Mutating a nanobody against nicotinamide-nucleotide adenylyltransferase

The target was nicotinamide-nucleotide adenylyltransferase: MKGLYWGRFNPPHKGHIKLVKKILSEINSLIIAVGSARHKNTKRDPFDGKERAKMLKAYLKEEGFDMKKIKIVPVPNGKSMYSSVKNVFRLCPKFDVMYADKETIIKLVNKKVEIRKIKRTGKISSTKIRDAIAKDNKWENLTGKSTAKIIRKLNGIERIKESYGK

The starting nanobody, numbered sequentially rather than by an antibody scheme, was: QVQLQESGGGLVQAGGSLRLSCAASGSDFFILYMGWYRQAPGKQRELVAAIDWNDRTKYANSVKGRFTISRDNAANTVYLQMNSLKPEDTAVYYCNVYALIPADRSEDYWGQGTQVTVSS

Predicted starting complex, target first:
């Protein structure tokens, strides 16, 4: 059974890893669709989809996941929910079940597509990481070492501060 | 809107074959699911065969091994190959398409139906 998990991962964090572990306890392989792939250098999207996919791949390797079971696919957003969802179906390999938390996505496809609703638990979010970086607060403990290394290599601290107007 | 055009029905002797076609056309849409349903007089409409965007198929038990569903993604067309036809396969066959549309919803679309008559 192949699953699809659609998220932004901007940047990836410990909460994402916990959820991937839970999903892979239920299914054999996972497609991770990295949304908003063409957006970069904004407050909400400081890194583009390729940059985020690189972070996520390195973080999953650091955490000991079997990378043969995981495929990471950057997926650009469209102008509407319709075009964004269409891009997921067009660009991603075949999957049996979609893991989603947005009600608009669930309503759009749930009649003919198996959906398992995901629940976010815990206090970690990509927004909290971006906010902490912009304010020079501690943030590296919210994510993996390899993610933090890639953020620094990309001059990511300065890129995030600039997107906050600093 | 999606428009469906069915073809391929008709009269055939028992043991014969027919191939149904259903072409979907219209403005921008994305097909999640295509299928064939049938309705004999005095009976409820029943699923015959379906194919999804991943080419996974589903068949009614009464047609397994005799009917084959397939699709041509470039033509937005679904086919039903019906072999070893029996008089109990006599029905009106309806094409069904479930599609994402630009109004941010999914809709079912139905063809007008095509008659299949199998004589003994």
């Amino acid at each position: 059974m192949k699953g699809l998990y659609w998220g932004r991962f901007n940047p990836p964090h410990k909460g994402h890893i916990k959820l991937v572990k839970k999903i892979l306890s239920e299914i054999n392989s996972l497609i991770i669709a990295v949304g908003s792939a063409r957006h970069k250098n904004t407050k909400r999207d400081p890194f583009d989809g390729k940059e985020r996919a690189k972070m996520l791949k390195a973080y999953l390797k650091e955490e000991g996941f079997d990378m043969k079971k995981i495929k990471i696919v950057p997926v650009p957003n469209g102008k509407s929910m319709y075009s964004s969802v269409k891009n997921v179906f067009r660009l991603c390999p075949k999957f049996d079940v979609m893991y989603a938390d947005k009600e608009t996505i669930i309503k759009l496809v749930n009649k003919k597509v198996e959906i398992r609703k995901i629940k976010r638990t815990g206090k970690i979010s990509s927004t909290k990481i971006r906010d902490a970086i912009a304010k020079d607060n501690k943030w590296e403990n919210l994510t993996g070492k390899s993610t933090a290394k890639i953020i620094r290599k990309l001059n990511g601290i300065e890129r995030i501060k600039e997107s906050y107007g600093k | 809107q999606v428009q469906l055009q069915e073809s391929g029905g008709g009269l055939v002797q028992a043991g014969g074959s027919l191939r149904l076609s259903c072409a979907a056309s219209g403005s921008d849409f994305f097909i999640l699911y295509m299928g064939w349903y049938r309705q004999a007089p005095g009976k409820q409409r029943e699923l015959v065969a379906a194919i999804d965007w991943n080419d996974r198929t589903k068949y009614a038990n009464s047609v397994k091994g005799r009917f084959t569903i397939s699709r041509d993604n470039a033509a937005n067309t679904v086919y039903l190959q019906m072999n070893s036809l029996k008089p109990e396969d006599t029905a009106v066959y309806y094409c069904n398409v479930y599609a994402l549309i630009p109004a941010d919803r999914s809709e079912d679309y139905w063809g007008q139906g095509t008659q299949v008559t199998v004589s003994s």

All structures and binding effects here were model predictions, and experiments might show something different.

The first candidate put glutamine in place of Asp28 in the binder's CDR1. The aspartate had rested against target Tyr82, hydrogen-bonded to it, and formed a salt bridge with target Lys86. The binder was predicted to underperform the parent sequence. It could not be placed reliably on the target, but losing the charge that paired with Lys86 was a plausible cause.

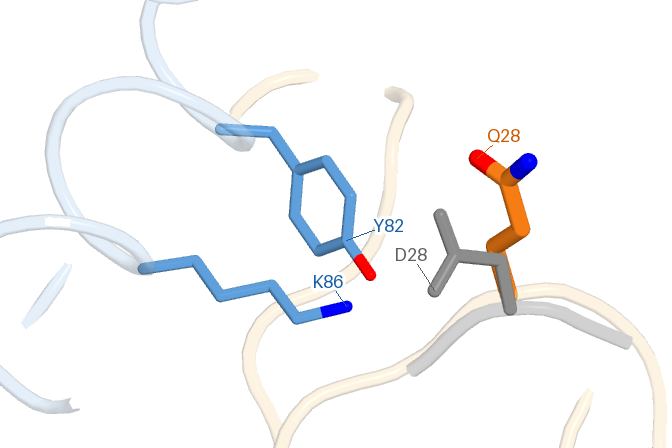
Glutamine (orange) in place of binder Asp28 (gray), with target Tyr82 and Lys86 (blue). The close-ups each come from a single predicted structure, whose polar contacts are dashed; only those that persist from model to model count as bonds in the text.

The next candidate combined alanine in place of Leu32, tyrosine in place of Arg56 and alanine in place of Ser106. On the target, the leucine had touched Phe89 and Val109, the arginine had paired with Asp96, and the serine had hydrogen-bonded to the Leu108 backbone. Against the parent sequence, the modelled hold was far looser. No dependable arrangement emerged, and the loss could not be divided among the mutations.

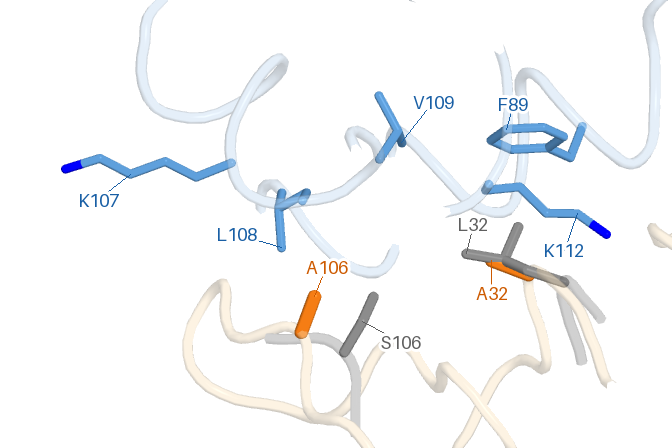
Alanine in place of binder Leu32 and Ser106, with target Phe89, Leu108 and Val109.

Phenylalanine went in place of Pro102, a CDR3 residue that had lain against target Tyr82. This candidate was computed to bind far more weakly than the parent sequence. Its contacts were uncertain; the large ring may have fitted poorly, or the loop may have needed proline's restricted backbone.

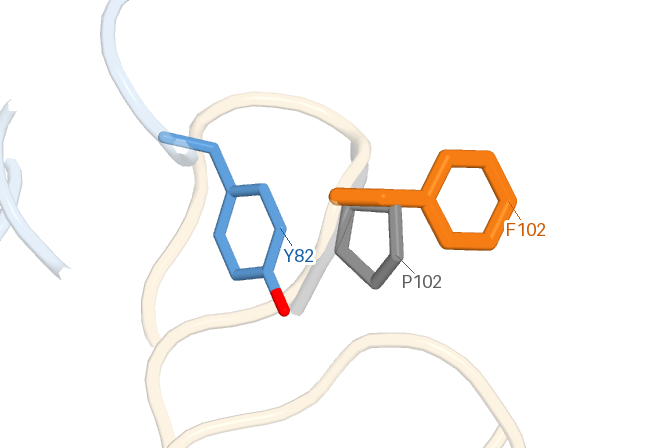
Phenylalanine in place of binder Pro102, with target Tyr82.

Lysine in place of Arg105 changed a CDR3 residue that had only grazed target Leu108. With this mutation, the binder was expected to bind about as tightly as before. Lysine made the same glancing contact and kept the positive charge, which probably explained the tolerance. It was not carried forward.

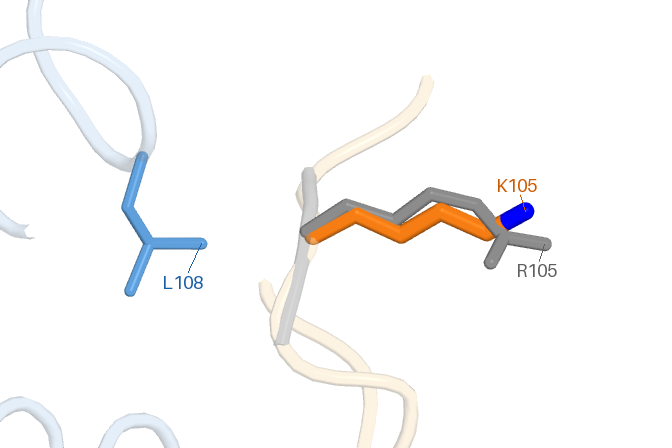
Lysine in place of binder Arg105, with target Leu108.

Alanine in place of Pro102 put a small side chain where proline had met target Tyr82. The binder underperformed the parent sequence in the prediction, and its placement was unresolved. Since both small and large replacements had lost ground, crowding alone seemed an insufficient explanation. Proline probably supplied a useful loop shape as well as a surface for the tyrosine.

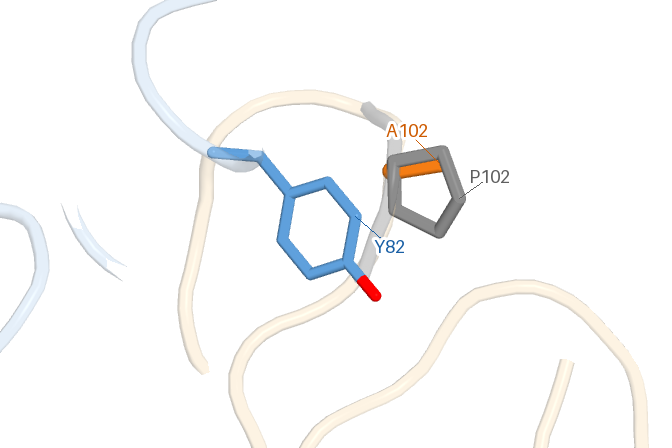
Alanine in place of binder Pro102, with target Tyr82.

Another candidate carried threonine in place of Leu32, phenylalanine in place of Arg56 and valine in place of Ile101. The original residues had, respectively, contacted target Phe89 and Val109, paired with target Asp96, and brushed target Tyr82. Its predicted hold was much looser than that of the parent sequence, with no trustworthy geometry. Reduced hydrophobic contact and loss of the salt bridge were both possible causes, though neither was isolated.

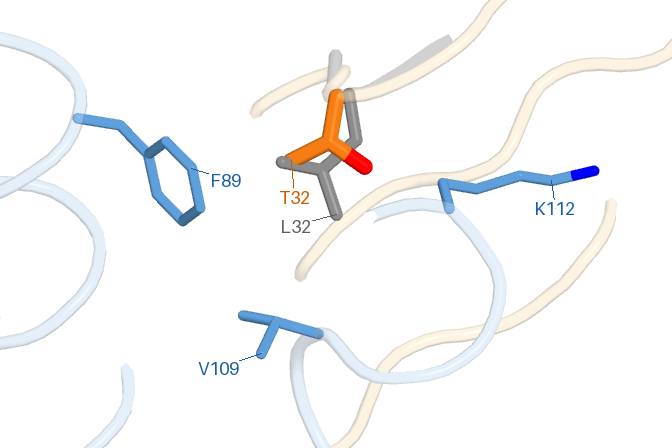
Threonine in place of binder Leu32, with target Phe89, Val109 and Lys112.

Arginine went in place of Tyr33 in CDR1, where the tyrosine had leaned on target Lys112. Compared with the parent sequence, computed binding was weaker. The new contacts could not be established, but a positive side chain so near that lysine may have been repelled.

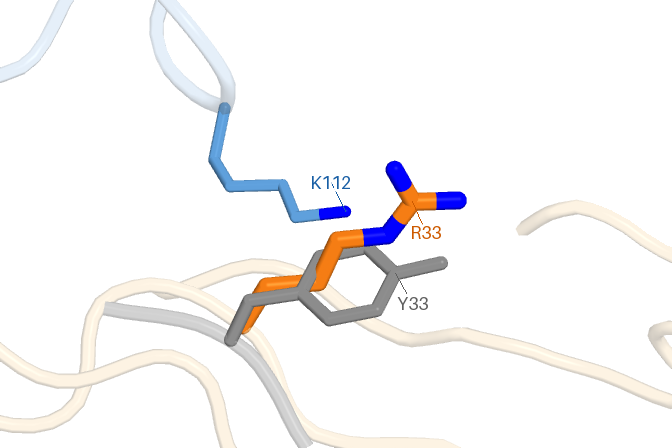
Arginine in place of binder Tyr33, with target Lys112.

Asparagine in place of Asp104 neutralized a CDR3 residue that had touched target Met81 and hydrogen-bonded to the target Tyr82 backbone. The binder was expected to bind roughly as tightly as the parent sequence. Asparagine kept the hydrogen bond but lost the Met81 contact, and binder Asn54 lost its backbone hydrogen bond to target Lys94. The negative charge therefore appeared dispensable. The parent sequence stayed unchanged.

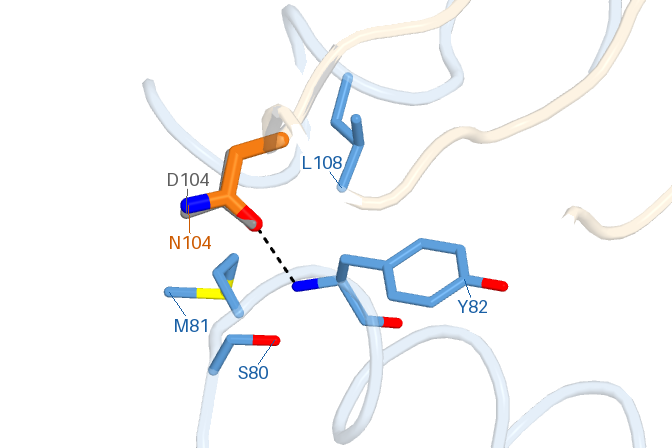
Asparagine in place of binder Asp104, with target Met81 and Tyr82.

Tyrosine in place of Phe30 and histidine in place of Leu32 were then combined with asparagine in place of Asp104. On the target, the phenylalanine had contacted Lys86, Phe89 and Arg90, the leucine Phe89 and Val109, and the aspartate Met81 and Tyr82. The binder was predicted to fall far short of the parent sequence and had no well-defined placement. Because the asparagine had been tolerated alone, suspicion fell on the added polarity around target Phe89, without singling out either CDR1 mutation.

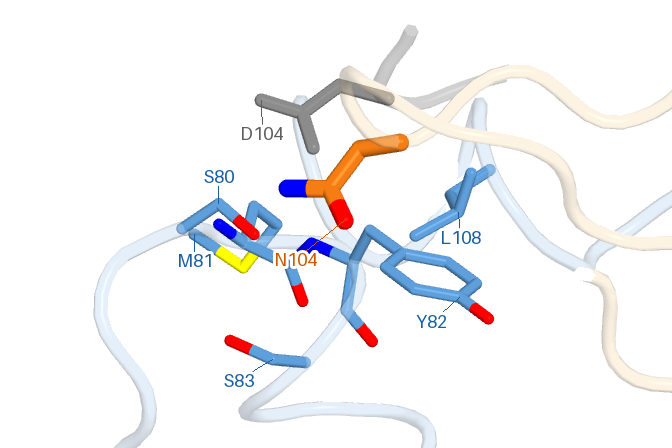
Asparagine in place of binder Asp104, laid onto the parent sequence's pose, with target Met81 and Tyr82.

Leucine went in place of Trp53 in CDR2, whose rings had nestled against target Phe89, Phe95 and Val113. Judged against the parent sequence, the modelled grip was far looser. No reliable contacts could be read. Although hydrophobic, leucine was probably too small to cover the patch that tryptophan had spanned.

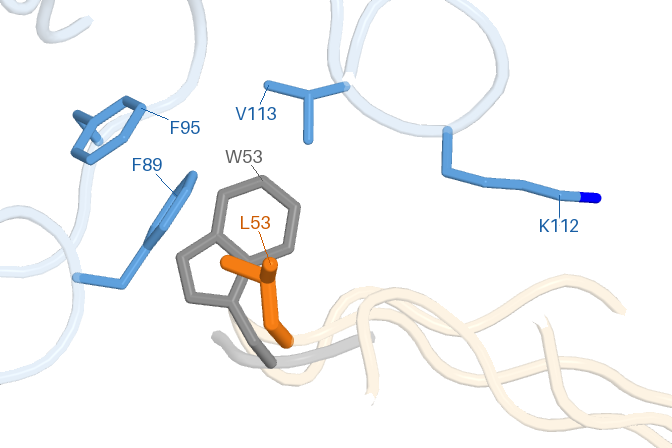
Leucine in place of binder Trp53, with target Phe89, Phe95 and Val113.

The next candidate had phenylalanine in place of Trp53, aspartate in place of Asn54 and glutamine in place of Tyr98. The tryptophan had covered that same patch, the asparagine had hydrogen-bonded with target Lys94 and Phe95, and the tyrosine had lain along target Lys111 and Lys112. Predicted binding was much weaker than for the parent sequence, and the complex was poorly defined. Loss of aromatic surface would fit the earlier leucine result, but any of these mutations could have contributed.

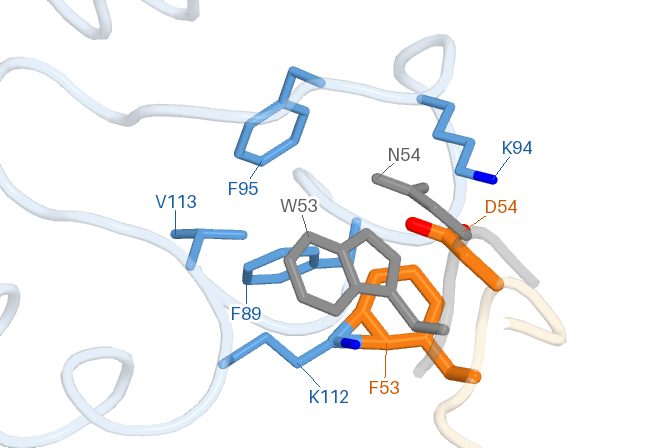
Phenylalanine in place of binder Trp53 and aspartate in place of Asn54, with target Phe89, Lys94, Phe95 and Val113.

Methionine in place of Leu100 altered a CDR3 residue seated against target Tyr82, Val85 and Leu108. With this mutation, the binder was expected to bind more tightly. Methionine kept those contacts and also reached target Lys86. Its longer, unbranched chain probably adapted better to this largely nonpolar surface. This candidate became the parent sequence.

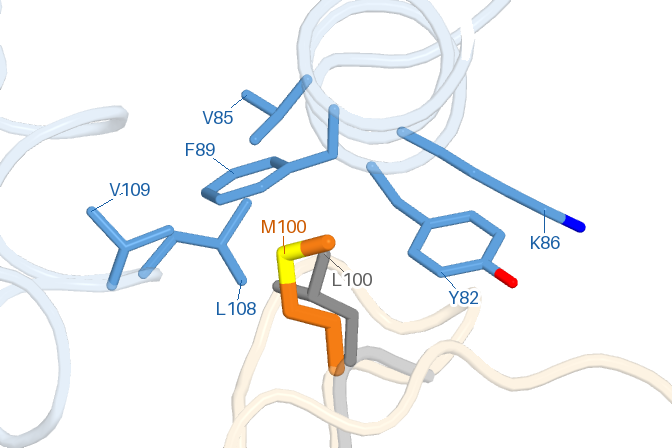
Methionine in place of binder Leu100, with target Tyr82, Val85, Lys86 and Leu108.

Lysine then went in place of Asp52, a CDR2 residue with no persistent target contact. The binder was predicted to outperform the parent sequence. The new lysine hydrogen-bonded to the backbone of target Lys112. Its length and amino group probably let it donate to a carbonyl oxygen, as aspartate could not, despite the positive charge on that target residue's side chain. The mutation was carried forward with Met100.

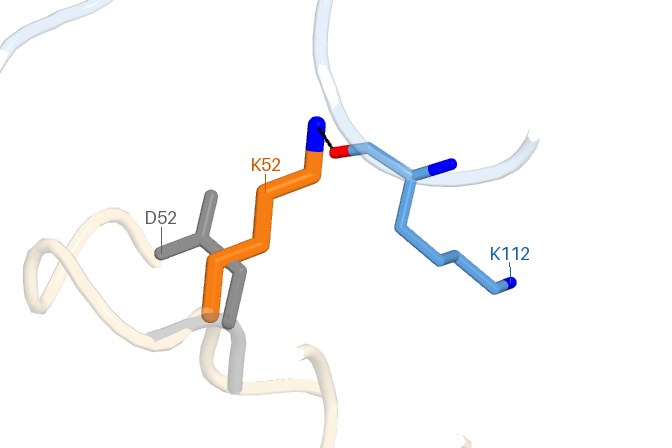
Lysine in place of binder Asp52, with target Lys112.

Glycine in place of Tyr33 came with aspartate in place of Tyr98 and leucine in place of Ile101. Both tyrosines had contacted target Lys112, the latter also target Lys111, while the isoleucine had skimmed target Tyr82. The computed hold was looser than that of the parent sequence. Binder Asp98 formed a salt bridge with target Lys112 and a hydrogen bond to target Asn110, and binder Leu32 also reached Lys112. However, the glycine made no lasting contact, and the new leucine only brushed target Tyr82 and Leu108. Binder Lys52 lost its hydrogen bond, and binder Asp108 lost its salt bridge to target Lys111. Together, the losses apparently outweighed the gains.

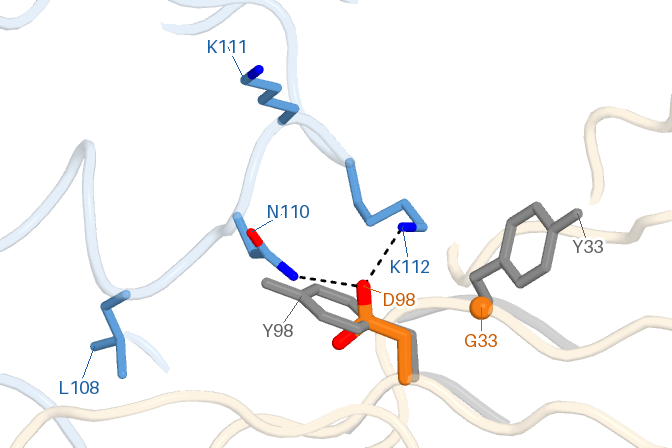
Aspartate in place of binder Tyr98 and glycine in place of Tyr33, with target Asn110, Lys111 and Lys112.

Another candidate combined alanine in place of Tyr33, leucine in place of Asp104 and lysine in place of Arg105. On the target, the tyrosine had met Lys112, the aspartate had engaged Met81 and the Tyr82 backbone, and the arginine had grazed Leu108. This candidate was modelled as binding tighter than the parent sequence. The alanine still touched target Lys112, now joined by binder Leu32. The new leucine gave up the hydrogen bond but rested against both Met81 and Tyr82, while the lysine remained peripheral. Better nonpolar contact was a plausible explanation, although no single mutation could be credited. All three entered the parent sequence.

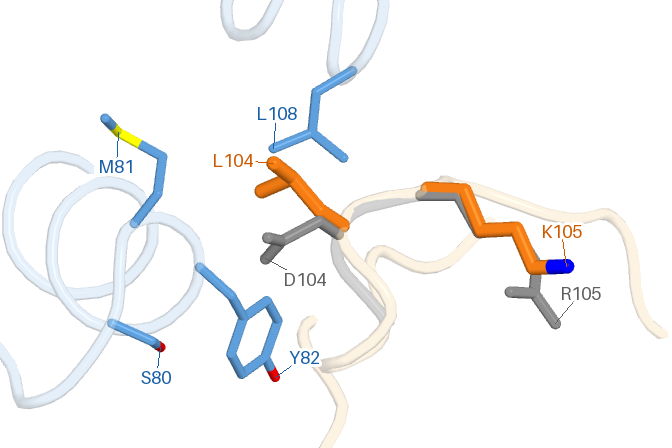
Leucine in place of binder Asp104 and lysine in place of Arg105, with target Met81, Tyr82 and Leu108.

Leucine went in place of Phe29 in CDR1, whose backbone had hydrogen-bonded to target Tyr82. With this mutation, the binder was expected to bind less tightly. Leucine made only faint contact with Tyr82, which lost its original hydrogen bonds to binder residues 28 and 29 and bonded instead to the backbones of binder Asp28, Phe30 and Met100. This exchange did not clearly explain the result, though the phenylalanine ring may have supported the loop's shape. The mutation was dropped.

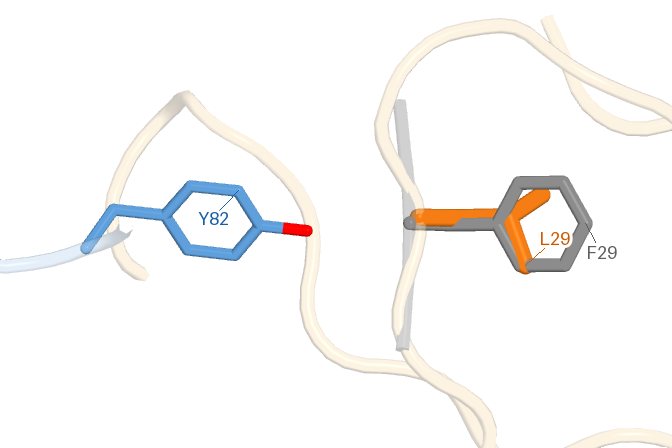
Leucine in place of binder Phe29, with target Tyr82.

The best design overall carried Ala33, Lys52, Met100, Leu104 and Lys105. It was predicted to bind far better than the starting nanobody, with a confidently modelled interface.

Its sequence was: QVQLQESGGGLVQAGGSLRLSCAASGSDFFILAMGWYRQAPGKQRELVAAIKWNDRTKYANSVKGRFTISRDNAANTVYLQMNSLKPEDTAVYYCNVYAMIPALKSEDYWGQGTQVTVSS

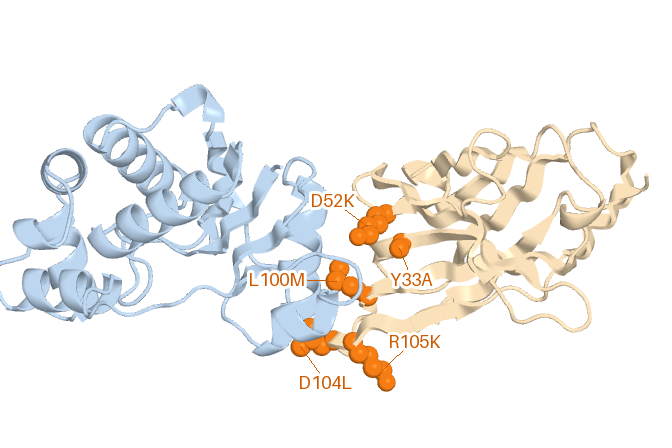
The whole final complex, with the target pale blue, the binder pale orange and the side chains that differ from the start as orange spheres.

The predictions favored a binder that covered the target's hydrophobic side chains closely. Around target Phe89, that meant a broad aromatic residue at binder position 53 alongside nonpolar Phe30 and Leu32, although those two were only changed in combinations. Around target Tyr82, it meant binder Phe29, a rigid Pro102 and a flexible Met100. The methionine's extra contact with target Lys86 was absent from the final model, so its general fit may have mattered more. A small alanine at binder position 33 and a hydrophobic leucine at 104 were favored as part of a group, while 105 accepted either arginine or lysine.

The favored polar contacts paired binder Asp28 with target Lys86, and binder Lys52 with the target Lys112 backbone. The final model also held salt bridges from binder Asp55, Arg56 and Asp108 to target Lys94, Asp96 and Lys111, respectively. Binder Asn54 and Ser106 bonded to the target backbone, and binder Tyr98 lay along target Lys111 and Lys112; none of these six binder residues was tested alone. The predictions argued against shrinking the binder's Trp53, replacing Pro102 or Phe29, neutralizing Asp28, putting arginine at 33 and, less certainly, adding polar groups beside target Phe89.